The target is a pentapeptide repeat protein from Planctomycetaceae.

Target sequence: MNDDIDGEELLRRYSNGERVFVGVCLADGSVLEGANLQGTTFQDGFFSDIDARRTNLQGVTFRNMNLKCTDFRGADLTDAVFENVLIEHAAFKGAVVTNTVFTGMMFHGQEIKGFRPDEWDWDDSPA

Starting antibody Fv, numbered sequentially along each chain (H: marks heavy-chain residues, L: light-chain residues, and target residues have no prefix): VH: EVQLVESGGGLVQPGGSLRLSCAASGFTFSSYWMSWVRQAPGKGLEWVSVISLRGNADYADSVKGRFTISRHNSKNTLYLQMNSLRAEDTAVYYCARDSRRLDVWGQGTTVTVSS VL: DIVMTQSPSFLSASVGDRVTITCRASQGMFVLVAWYQQKPGKAPKLLIYADDKLQSGVPSRFSGSGSGTEFTLTISSLQPEDFATYYCQQSFLSSTYTFGQGTKLEIK

A model of the two together, with the target as the first chain:
């Protein structure tokens, strides 16, 4: 199983051409604000409590991921896929969700059907 | 040395309130999620609550609406406010450091809810 | 919610034995499992996390394996200090951290 990596290490690996992160656990509290991670697959790991504001996440896939408490406000999620993810306390206000696919979104142990961030009032962002 | 020390347990009547504290030392407290886990006499472990770096909290269904987890990062202290206590809340309460597993535990503080 | 069910509930074994404790998840969704040891009157101690990773300072006779819905803790050669109760825990779905009911290991 992979060790935790921080946001700087993730971005270094991306800049070197890596696009598929299986079993990778991004350290809680990592700051990715404004970064480019388009076209990346994250699977079977943690992307929780992350500052992902205004990131370029076009075409990203999150599969079997814990996204709890992550801040996606203003992120570009065009053509992104979220499959079997935990989203408690995540924030999506101002994210671009054109053609974004959401399946298997988990909230407090329950699957949410028909999830749409722009219609979902669940942003209990902490102080 | 990484340590967690719970305090604030005691005997309380049903319907009463109690506040538990957990003092942390030997690590950067503000960089970790923290959990409370309890164990009723002769029973197994039951997760109670977790708090994130920024204070987002979640609770087991059995305590939702009655218990409040909080943290004071500059004091390296985790809290559990327990209201409307019931006999089934009788347990040893542990605080635990949460790094995607509960890797450091305190020794626990005992709460007894009895008439 | 996912229920974690351990088997056996009780196990009696001799020093030197290989013992295996199984933990089964009630649903087939993705989870990661941790294992804890608890001795009488003491706090639990983490042994294994993320299914198969050994916690620092834990003897190498402890190992974890499994995936999907079935996970195992193995002690390759039981020592006198290993008598304890063992708990599995799903540790991926952080709003529903669920422990198994425990397995009490008694040493003859």
């Amino acid at each position: 199983m992979n060790d935790d990596i921080d946001g700087e290490e993730l971005l270094r690996r991306y800049s070197n051409g890596e696009r598929v992160f299986v079993g990778v656990c991004l350290a809680d509290g990592s700051v990715l604000e404004g970064a480019n991670l388009q076209g990346t697959t994250f699977q079977d790991g943690f992307f929780s409590d992350i500052d992902a504001r205004r990131t370029n996440l076009q075409g990203v896939t999150f599969r079997n991921m814990n996204l709890k408490c992550t801040d996606f406000r203003g992120a570009d999620l065009t053509d992104a896929v979220f499959e079997n993810v935990l989203i408690e306390h995540a924030a999506f206000k101002g994210a671009v969700v054109t053609n974004t696919v959401f399946t298997g979104m988990m909230f407090h142990g329950q699957e949410i059907k028909g999830f749409r961030p722009d219609e979902w009032d669940w942003d209990d962002s902490p102080a | 040395e990484v340590q967690l020390v719970e305090s604030g347990g005691g005997l309380v009547q049903p319907g009463g309130s109690l506040r538990l504290s957990c003092a942390a030392s030997g690590f950067t407290f503000s960089s970790y999620w923290m959990s409370w886990v309890r164990q009723a006499p002769g029973k197994g472990l039951e997760w109670v609550s977790v708090i994130s770096l920024r204070g987002n909290a979640d609770y087991a269904d059995s305590v939702k609406g009655r218990f409040t987890i909080s943290r004071h990062n500059s004091k390296n202290t985790l809290y559990l406010q327990m209201n409307s206590l019931r006999a089934e809340d009788t347990a040893v309460y542990y605080c635990a450091r949460d790094s995607r597993r509960l890797d450091v535990w305190g020794q626990g503080t005992t709460v007894t809810v009895s008439s | 919610d996912i229920v974690m069910t351990q088997s056996p509930s009780f196990l009696s074994a001799s020093v030197g034995d290989r013992v295996t404790i199984t933990c089964r998840a009630s649903q087939g969704m993705f989870v990661l499992v941790a294992w804890y040891q608890q001795k009488p009157g003491k706090a639990p101690k983490l042994l294994i996390y993320a299914d198969d990773k050994l916690q620092s300072g834990v003897p190498s006779r402890f190992s974890g394996s499994g995936s999907g819905t079935e996970f195992t803790l193995t002690i390759s050669s039981l020592q006198p200090e290993d008598f304890a109760t063992y708990y599995c825990q799903q540790s991926f779905l952080s709003s529903t951290y669920t422990f198994g009911q425990g397995t009490k290991l008694e040493i003859k």

All structures here are models, so every effect on binding is a prediction, not a measurement.

Replacing H:Trp33 with Arg and H:Arg54 with Leu gives a variant that ranks far lower than the starting design, with no reliable binding pose. In the start, H:Trp33 of CDR-H1 hydrogen bonds to Asp28 and Asp49 and lies against Lys68 and Cys69, while H:Arg54 of CDR-H2 forms a salt bridge with Asp49. Losing either the broad ring or the charge pair could be responsible.

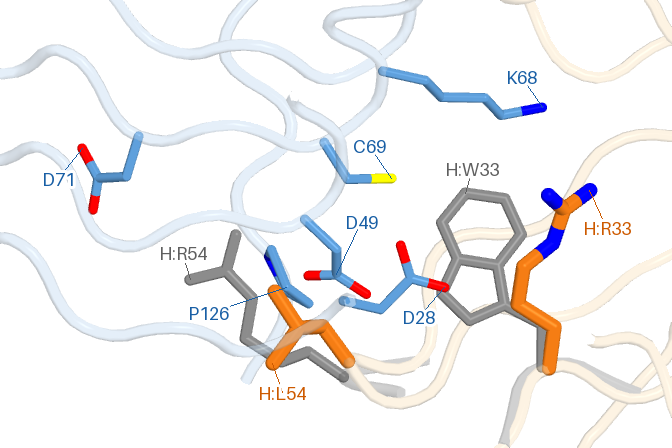
H:Trp33 to Arg and H:Arg54 to Leu, overlaid on the earlier pose near Asp28, Asp49, Lys68 and Cys69, with old side chains gray, new ones orange and target residues blue. In every panel, a dashed line is a polar contact in that particular model; the text follows the consensus of the predictions, so the two can differ.

Together, H:Asp58 to Glu, L:Phe30 to Ile and L:Ala50 to Leu are predicted to be strongly deleterious. H:Asp58 in CDR-H2 pairs with Lys68 and hydrogen bonds to His89 and His108; Glu keeps the charge but reaches farther. L:Phe30 in CDR-L1 rests on Asp44 and Asn64, and L:Ala50 has no stable contact. The variant cannot be placed with confidence, and the effects cannot be separated.

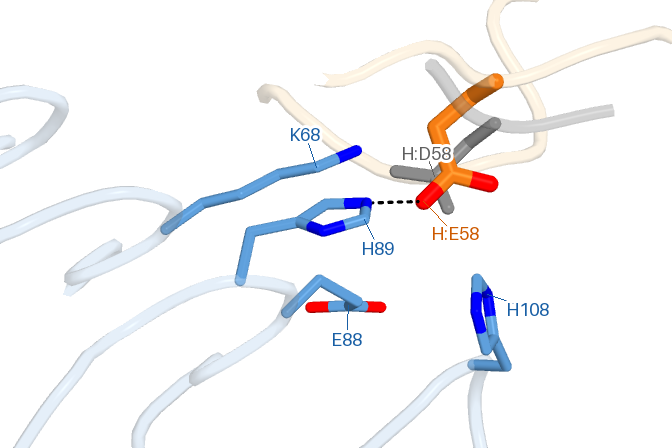
H:Asp58 to Glu, with Lys68, Glu88, His89 and His108.

L:Leu93 to Tyr, in CDR-L3, is predicted to be beneficial. Both side chains contact Leu86, and the ring may cover this hydrophobic residue better. Elsewhere, H:Arg54 gains contact with Trp122, L:Ala50 and L:Lys53 reach Asn2, and H:Arg100 loses its salt bridge to Asp4, so the benefit need not be purely local. This variant becomes the running best.

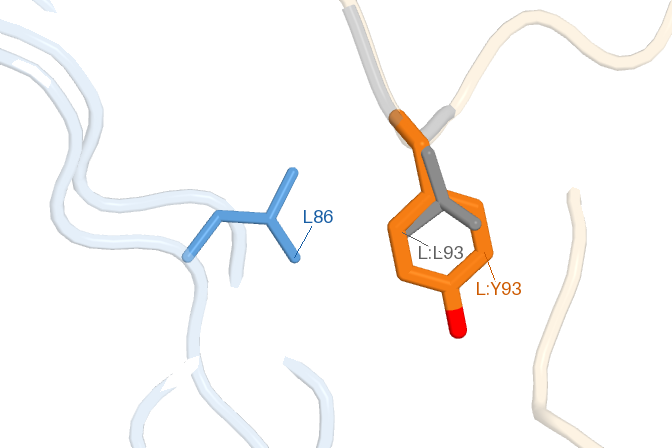
L:Leu93 to Tyr, beside Leu86.

With L:Phe30 to His, the design ranks lower than the running best. His still touches Asp44 but loses Asn64, and a hydrogen bond gained between H:Arg54 and the Cys69 backbone does not compensate. The larger, less polar Phe ring probably spans this patch better, and it stays.

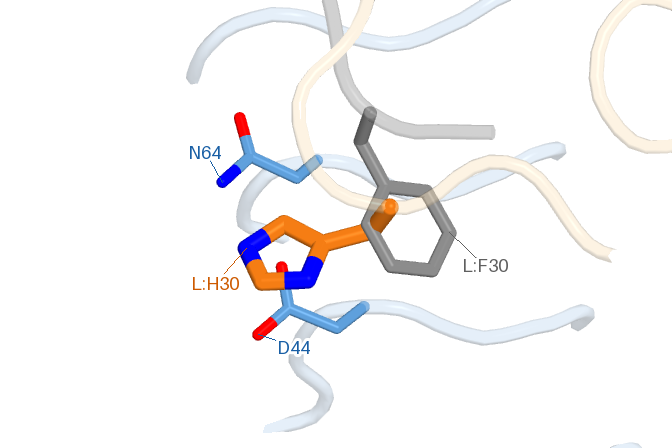
L:Phe30 to His near Asp44 and Asn64, with the old binder overlaid on the new pose.

L:Val31 to Ile is predicted to be neutral. Neither side chain at this CDR-L1 position holds a contact with the target, so the extra carbon has little to act on. Elsewhere, H:Arg54 leaves Trp122 and L:Ser94 loses its hydrogen bond to Asn66, at no clear cost. Val is retained.

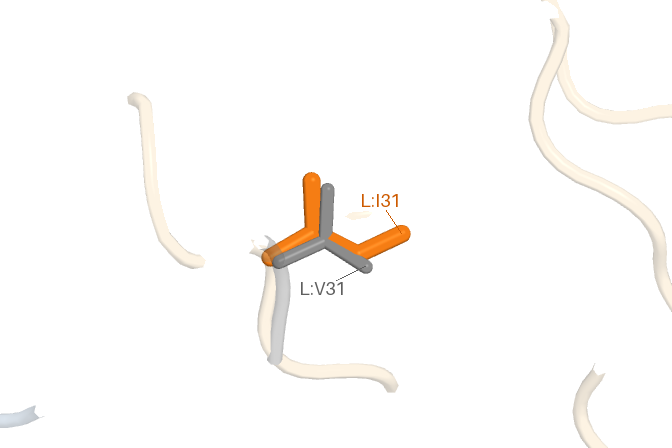
L:Val31 to Ile, with no target residue near enough to show.

The combination of H:Leu53 to Asn, H:Arg54 to Lys and L:Ser94 to Asp is predicted to destabilize the complex severely, and no dependable pose emerges. In the running best, H:Leu53 of CDR-H2 lies against Asp28 and Asp49, its backbone hydrogen bonding to Asp49. H:Arg54 touches Trp122 near the like-charged Arg73, and L:Ser94 hydrogen bonds to Asn66. Poorer packing at H:53 or a badly placed charge at L:94 are possible causes, neither tested alone.

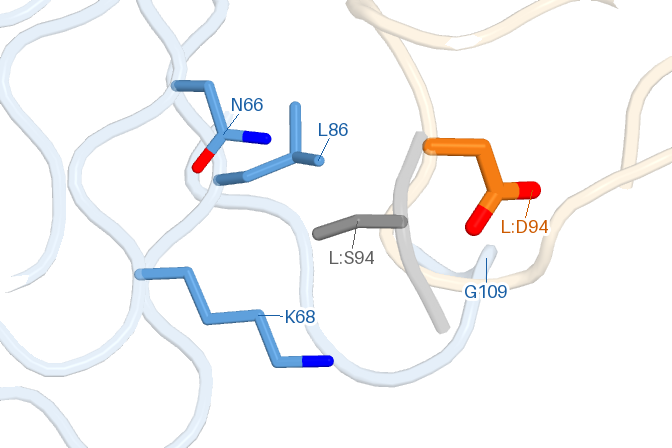
L:Ser94 to Asp, overlaid on the earlier pose near Asn66, Lys68 and Leu86.

Pairing H:Asp58 to Glu with L:Met29 to Ala ranks far lower, and the models settle on no convincing complex. L:Met29 of CDR-L1 only grazes Met106, whereas H:Asp58 holds Lys68 and His89. Since both variants containing this Glu fare badly, its extra length is the likelier problem: a salt bridge depends on geometry as well as charge.

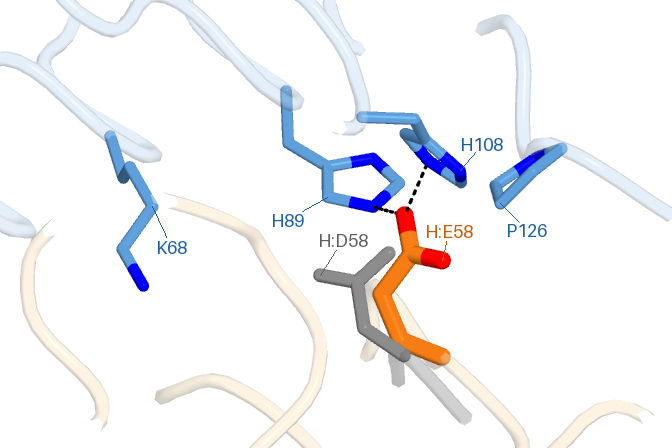
H:Asp58 to Glu, with Lys68, His89 and His108.

H:Trp33 to Tyr with H:Leu53 to Ile is predicted to be highly deleterious. The original residues both press against Asp28 and Asp49. Tyr is smaller than Trp and places its hydrogen bond donor differently, while Ile branches closer to the backbone than Leu. The lack of a trustworthy pose suggests that this shared site depends on exact shape, even when replacements look conservative.

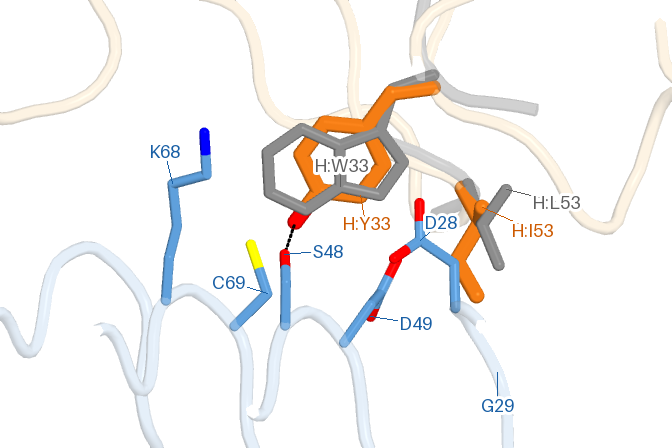
H:Trp33 to Tyr and H:Leu53 to Ile, with Asp28, Asp49, Lys68 and Cys69.

A variant carrying H:Ala57 to Leu, L:Leu32 to Asp and L:Thr96 to Asp ranks far lower, and its placement is uncertain. The backbone of H:Ala57 hydrogen bonds to His89, L:Leu32 contacts Phe46, and L:Thr96 has no lasting partner. Putting a carboxylate against Phe46 is plausibly costly, as is adding negative charge near an acidic target, though crowding at H:57 could also contribute.

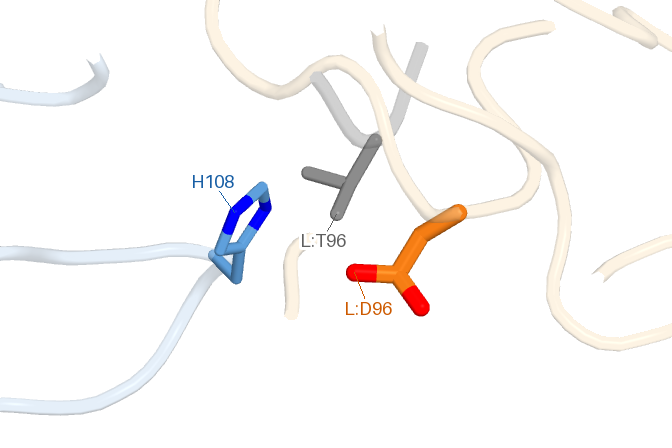
L:Thr96 to Asp, overlaid on the earlier pose near His108.

A large destabilization is predicted for H:Arg100 to Ile with L:Leu32 to Tyr, which leaves no credible pose. H:Arg100 in CDR-H3 forms a salt bridge with Asp28, hydrogen bonds to Ser48 and the Leu26 backbone, and lies on Phe46. An Ile side chain can make none of those polar interactions, and Tyr at L:32 may crowd Phe46.

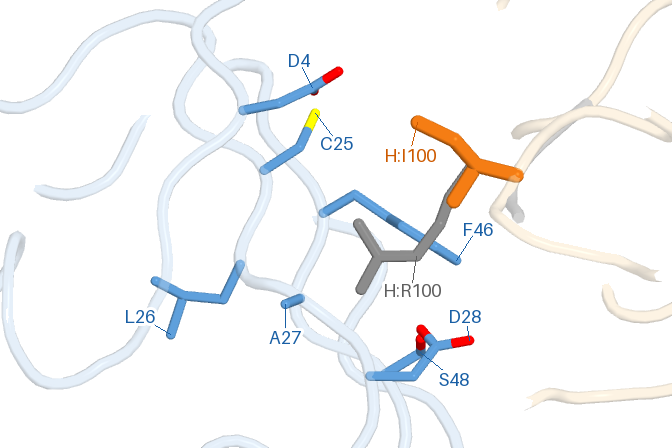
H:Arg100 to Ile, with Leu26, Asp28, Phe46 and Ser48.

H:Asn56 to Phe, H:Arg100 to His and L:Met29 to Lys are jointly predicted to stabilize the complex. H:Phe56 in CDR-H2 keeps the contacts with Cys69 and His89 and extends to Trp122. H:His100 gives up the salt bridge and the bond to Leu26, yet hydrogen bonds to Asp28 and Ser48 and still lies on Phe46. L:Lys29, like Met, only brushes Met106. Added aromatic packing is a plausible explanation, but no replacement can be credited individually. All three enter the running best.

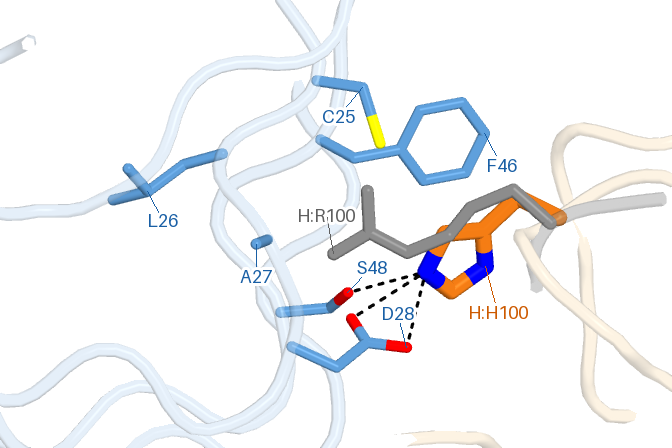
H:Arg100 to His, with Leu26, Asp28, Phe46 and Ser48.

For L:Lys53 to Gly, in CDR-L2, the predicted effect is neutral. In the running best, this Lys forms a salt bridge with Asp3; Gly merely skims Asn2. Meanwhile, L:Phe30 trades Asn64 for Leu86 and Met106, and L:Tyr93 hydrogen bonds to the Gly109 backbone. Either the salt bridge contributes little or these shifts offset its loss. Lys remains.

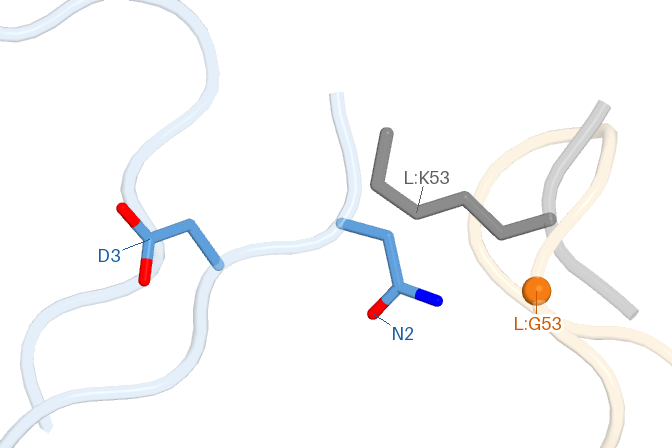
L:Lys53 to Gly, near Asn2 and Asp3.

On its own, H:His100 to Tyr ranks far lower and yields no reliable pose. His fits among Asp28, Phe46 and Ser48 with polar nitrogens in a compact ring. Tyr is longer and rigid, with its only polar group at the tip. Since flexible Arg is also accommodated here, the site seems to need well-placed hydrogen bonding groups more than aromaticity.

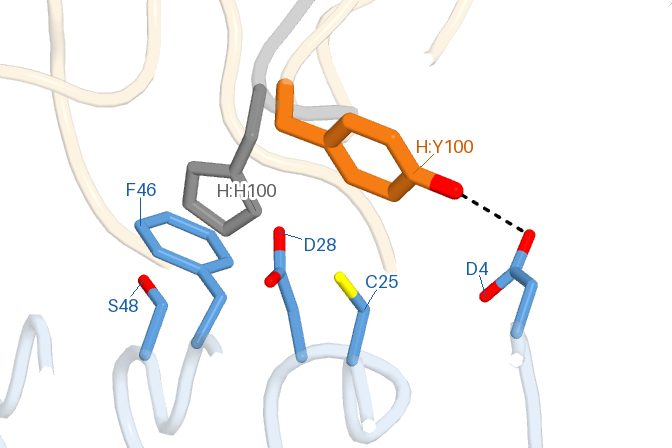
H:His100 to Tyr, with Asp28, Phe46 and Ser48.

Combining H:Leu53 to Gln with L:Ser91 to Arg is predicted to be very deleterious. Gln makes the side chain lying on Asp28 and Asp49 more polar, while Arg puts a long, charged group in CDR-L3 where Ser just reaches Phe46. Either could disturb the fit, and without a dependable model the cause remains open.

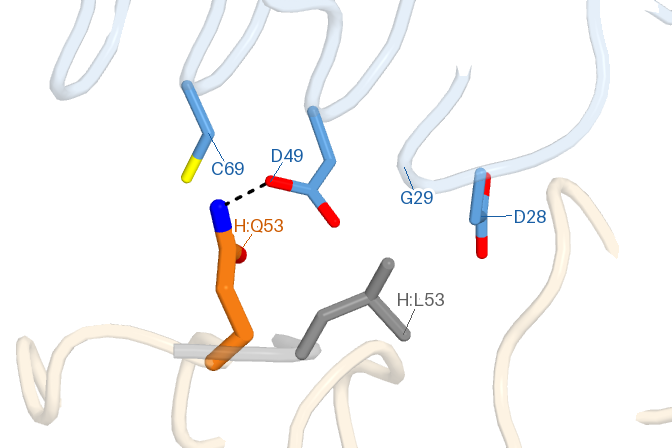
H:Leu53 to Gln, with Asp28, Gly29, Asp49 and Cys69.

L:Lys53 to Phe ranks about level with the running best and is not adopted. The salt bridge to Asp3 gives way to contact with Met1, and H:Phe56 picks up Pro126. With Lys, Gly and Phe all faring alike, this position facing the target's N-terminus appears permissive.

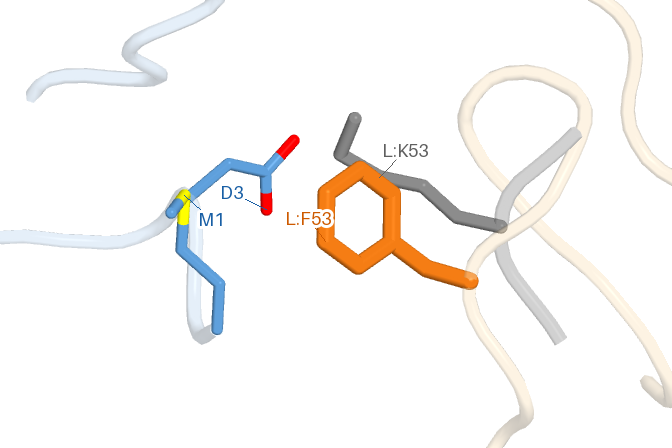
L:Lys53 to Phe, near Met1 and Asp3.

Introducing H:Arg54 to His and H:Asp58 to Ser is predicted to destabilize the complex greatly, with no well-defined pose. H:Arg54 makes only glancing contact with Asp49 in the running best, but H:Asp58 still binds Lys68 and His89 in the model. Ser cannot form the salt bridge, making it the stronger suspect, although every variant that alters H:Arg54 also fares badly.

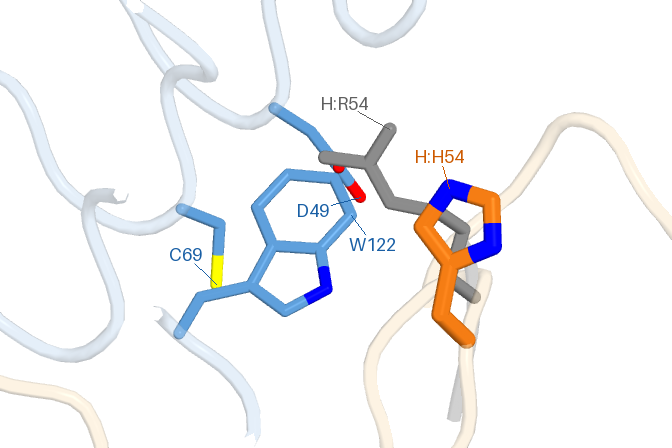
H:Arg54 to His, with Asp49, Cys69 and Trp122.

L:Asp51 to Asn with L:Ser91 to Tyr ranks higher, and both replacements are kept. Where Ser hardly reaches Phe46, L:Tyr91 sits against it, ring meeting ring. That is the most visible explanation. Neither Asp nor Asn at L:51 has a stable contact, but removing a negative charge near this acidic target could help too.

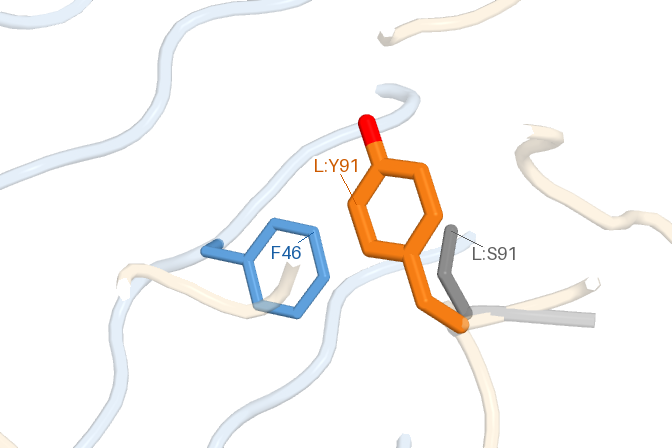
L:Ser91 to Tyr, beside Phe46.

This variant is the best overall and ranks far higher than the start, with a confidently modeled interface. It carries H:Asn56 to Phe, H:Arg100 to His, L:Met29 to Lys, L:Asp51 to Asn, L:Ser91 to Tyr and L:Leu93 to Tyr.

Final sequences: VH: EVQLVESGGGLVQPGGSLRLSCAASGFTFSSYWMSWVRQAPGKGLEWVSVISLRGFADYADSVKGRFTISRHNSKNTLYLQMNSLRAEDTAVYYCARDSHRLDVWGQGTTVTVSS VL: DIVMTQSPSFLSASVGDRVTITCRASQGKFVLVAWYQQKPGKAPKLLIYANDKLQSGVPSRFSGSGSGTEFTLTISSLQPEDFATYYCQQYFYSSTYTFGQGTKLEIK

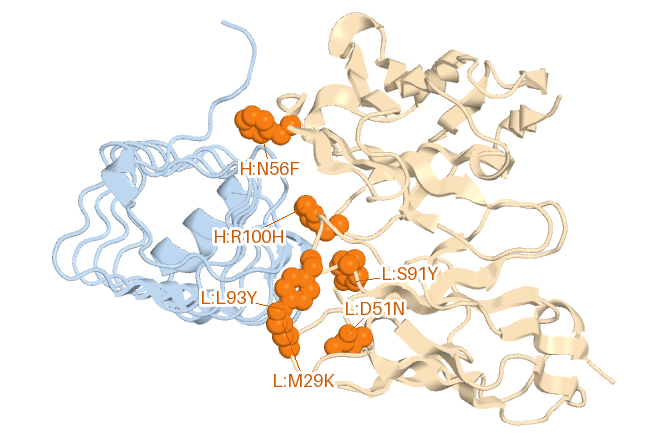
The whole final complex, with the target pale blue, the binder pale orange and side chains that differ from the start as orange spheres.

The predictions favor a binder that covers the exposed hydrophobic residues of the target's loops with rings. Phe46 is surrounded by L:Leu32, L:Tyr91, L:Phe92 and H:His100, and Leu86 is covered by L:Phe92 and L:Tyr93. H:Phe56 lies on Cys69 and His89, while Phe is preferred to His at L:30, over Asp44 and Asn64.

The polar sites appear to need precise geometry. Asp28 and Asp49 are met by H:Trp33 and H:Leu53, and Lys68 by the short carboxylate of H:Asp58. Every variant altering these binder residues or H:Arg54 ranks far lower, though always with other replacements present. H:100 accepts His or Arg, each able to hydrogen bond to Asp28 and Ser48.

The predictions argue against Tyr at H:100 and, less directly, against Ile there, a longer or uncharged residue at H:58, and new acidic side chains at the interface. L:31 and L:53 tolerate the replacements tried but offer no predicted gain.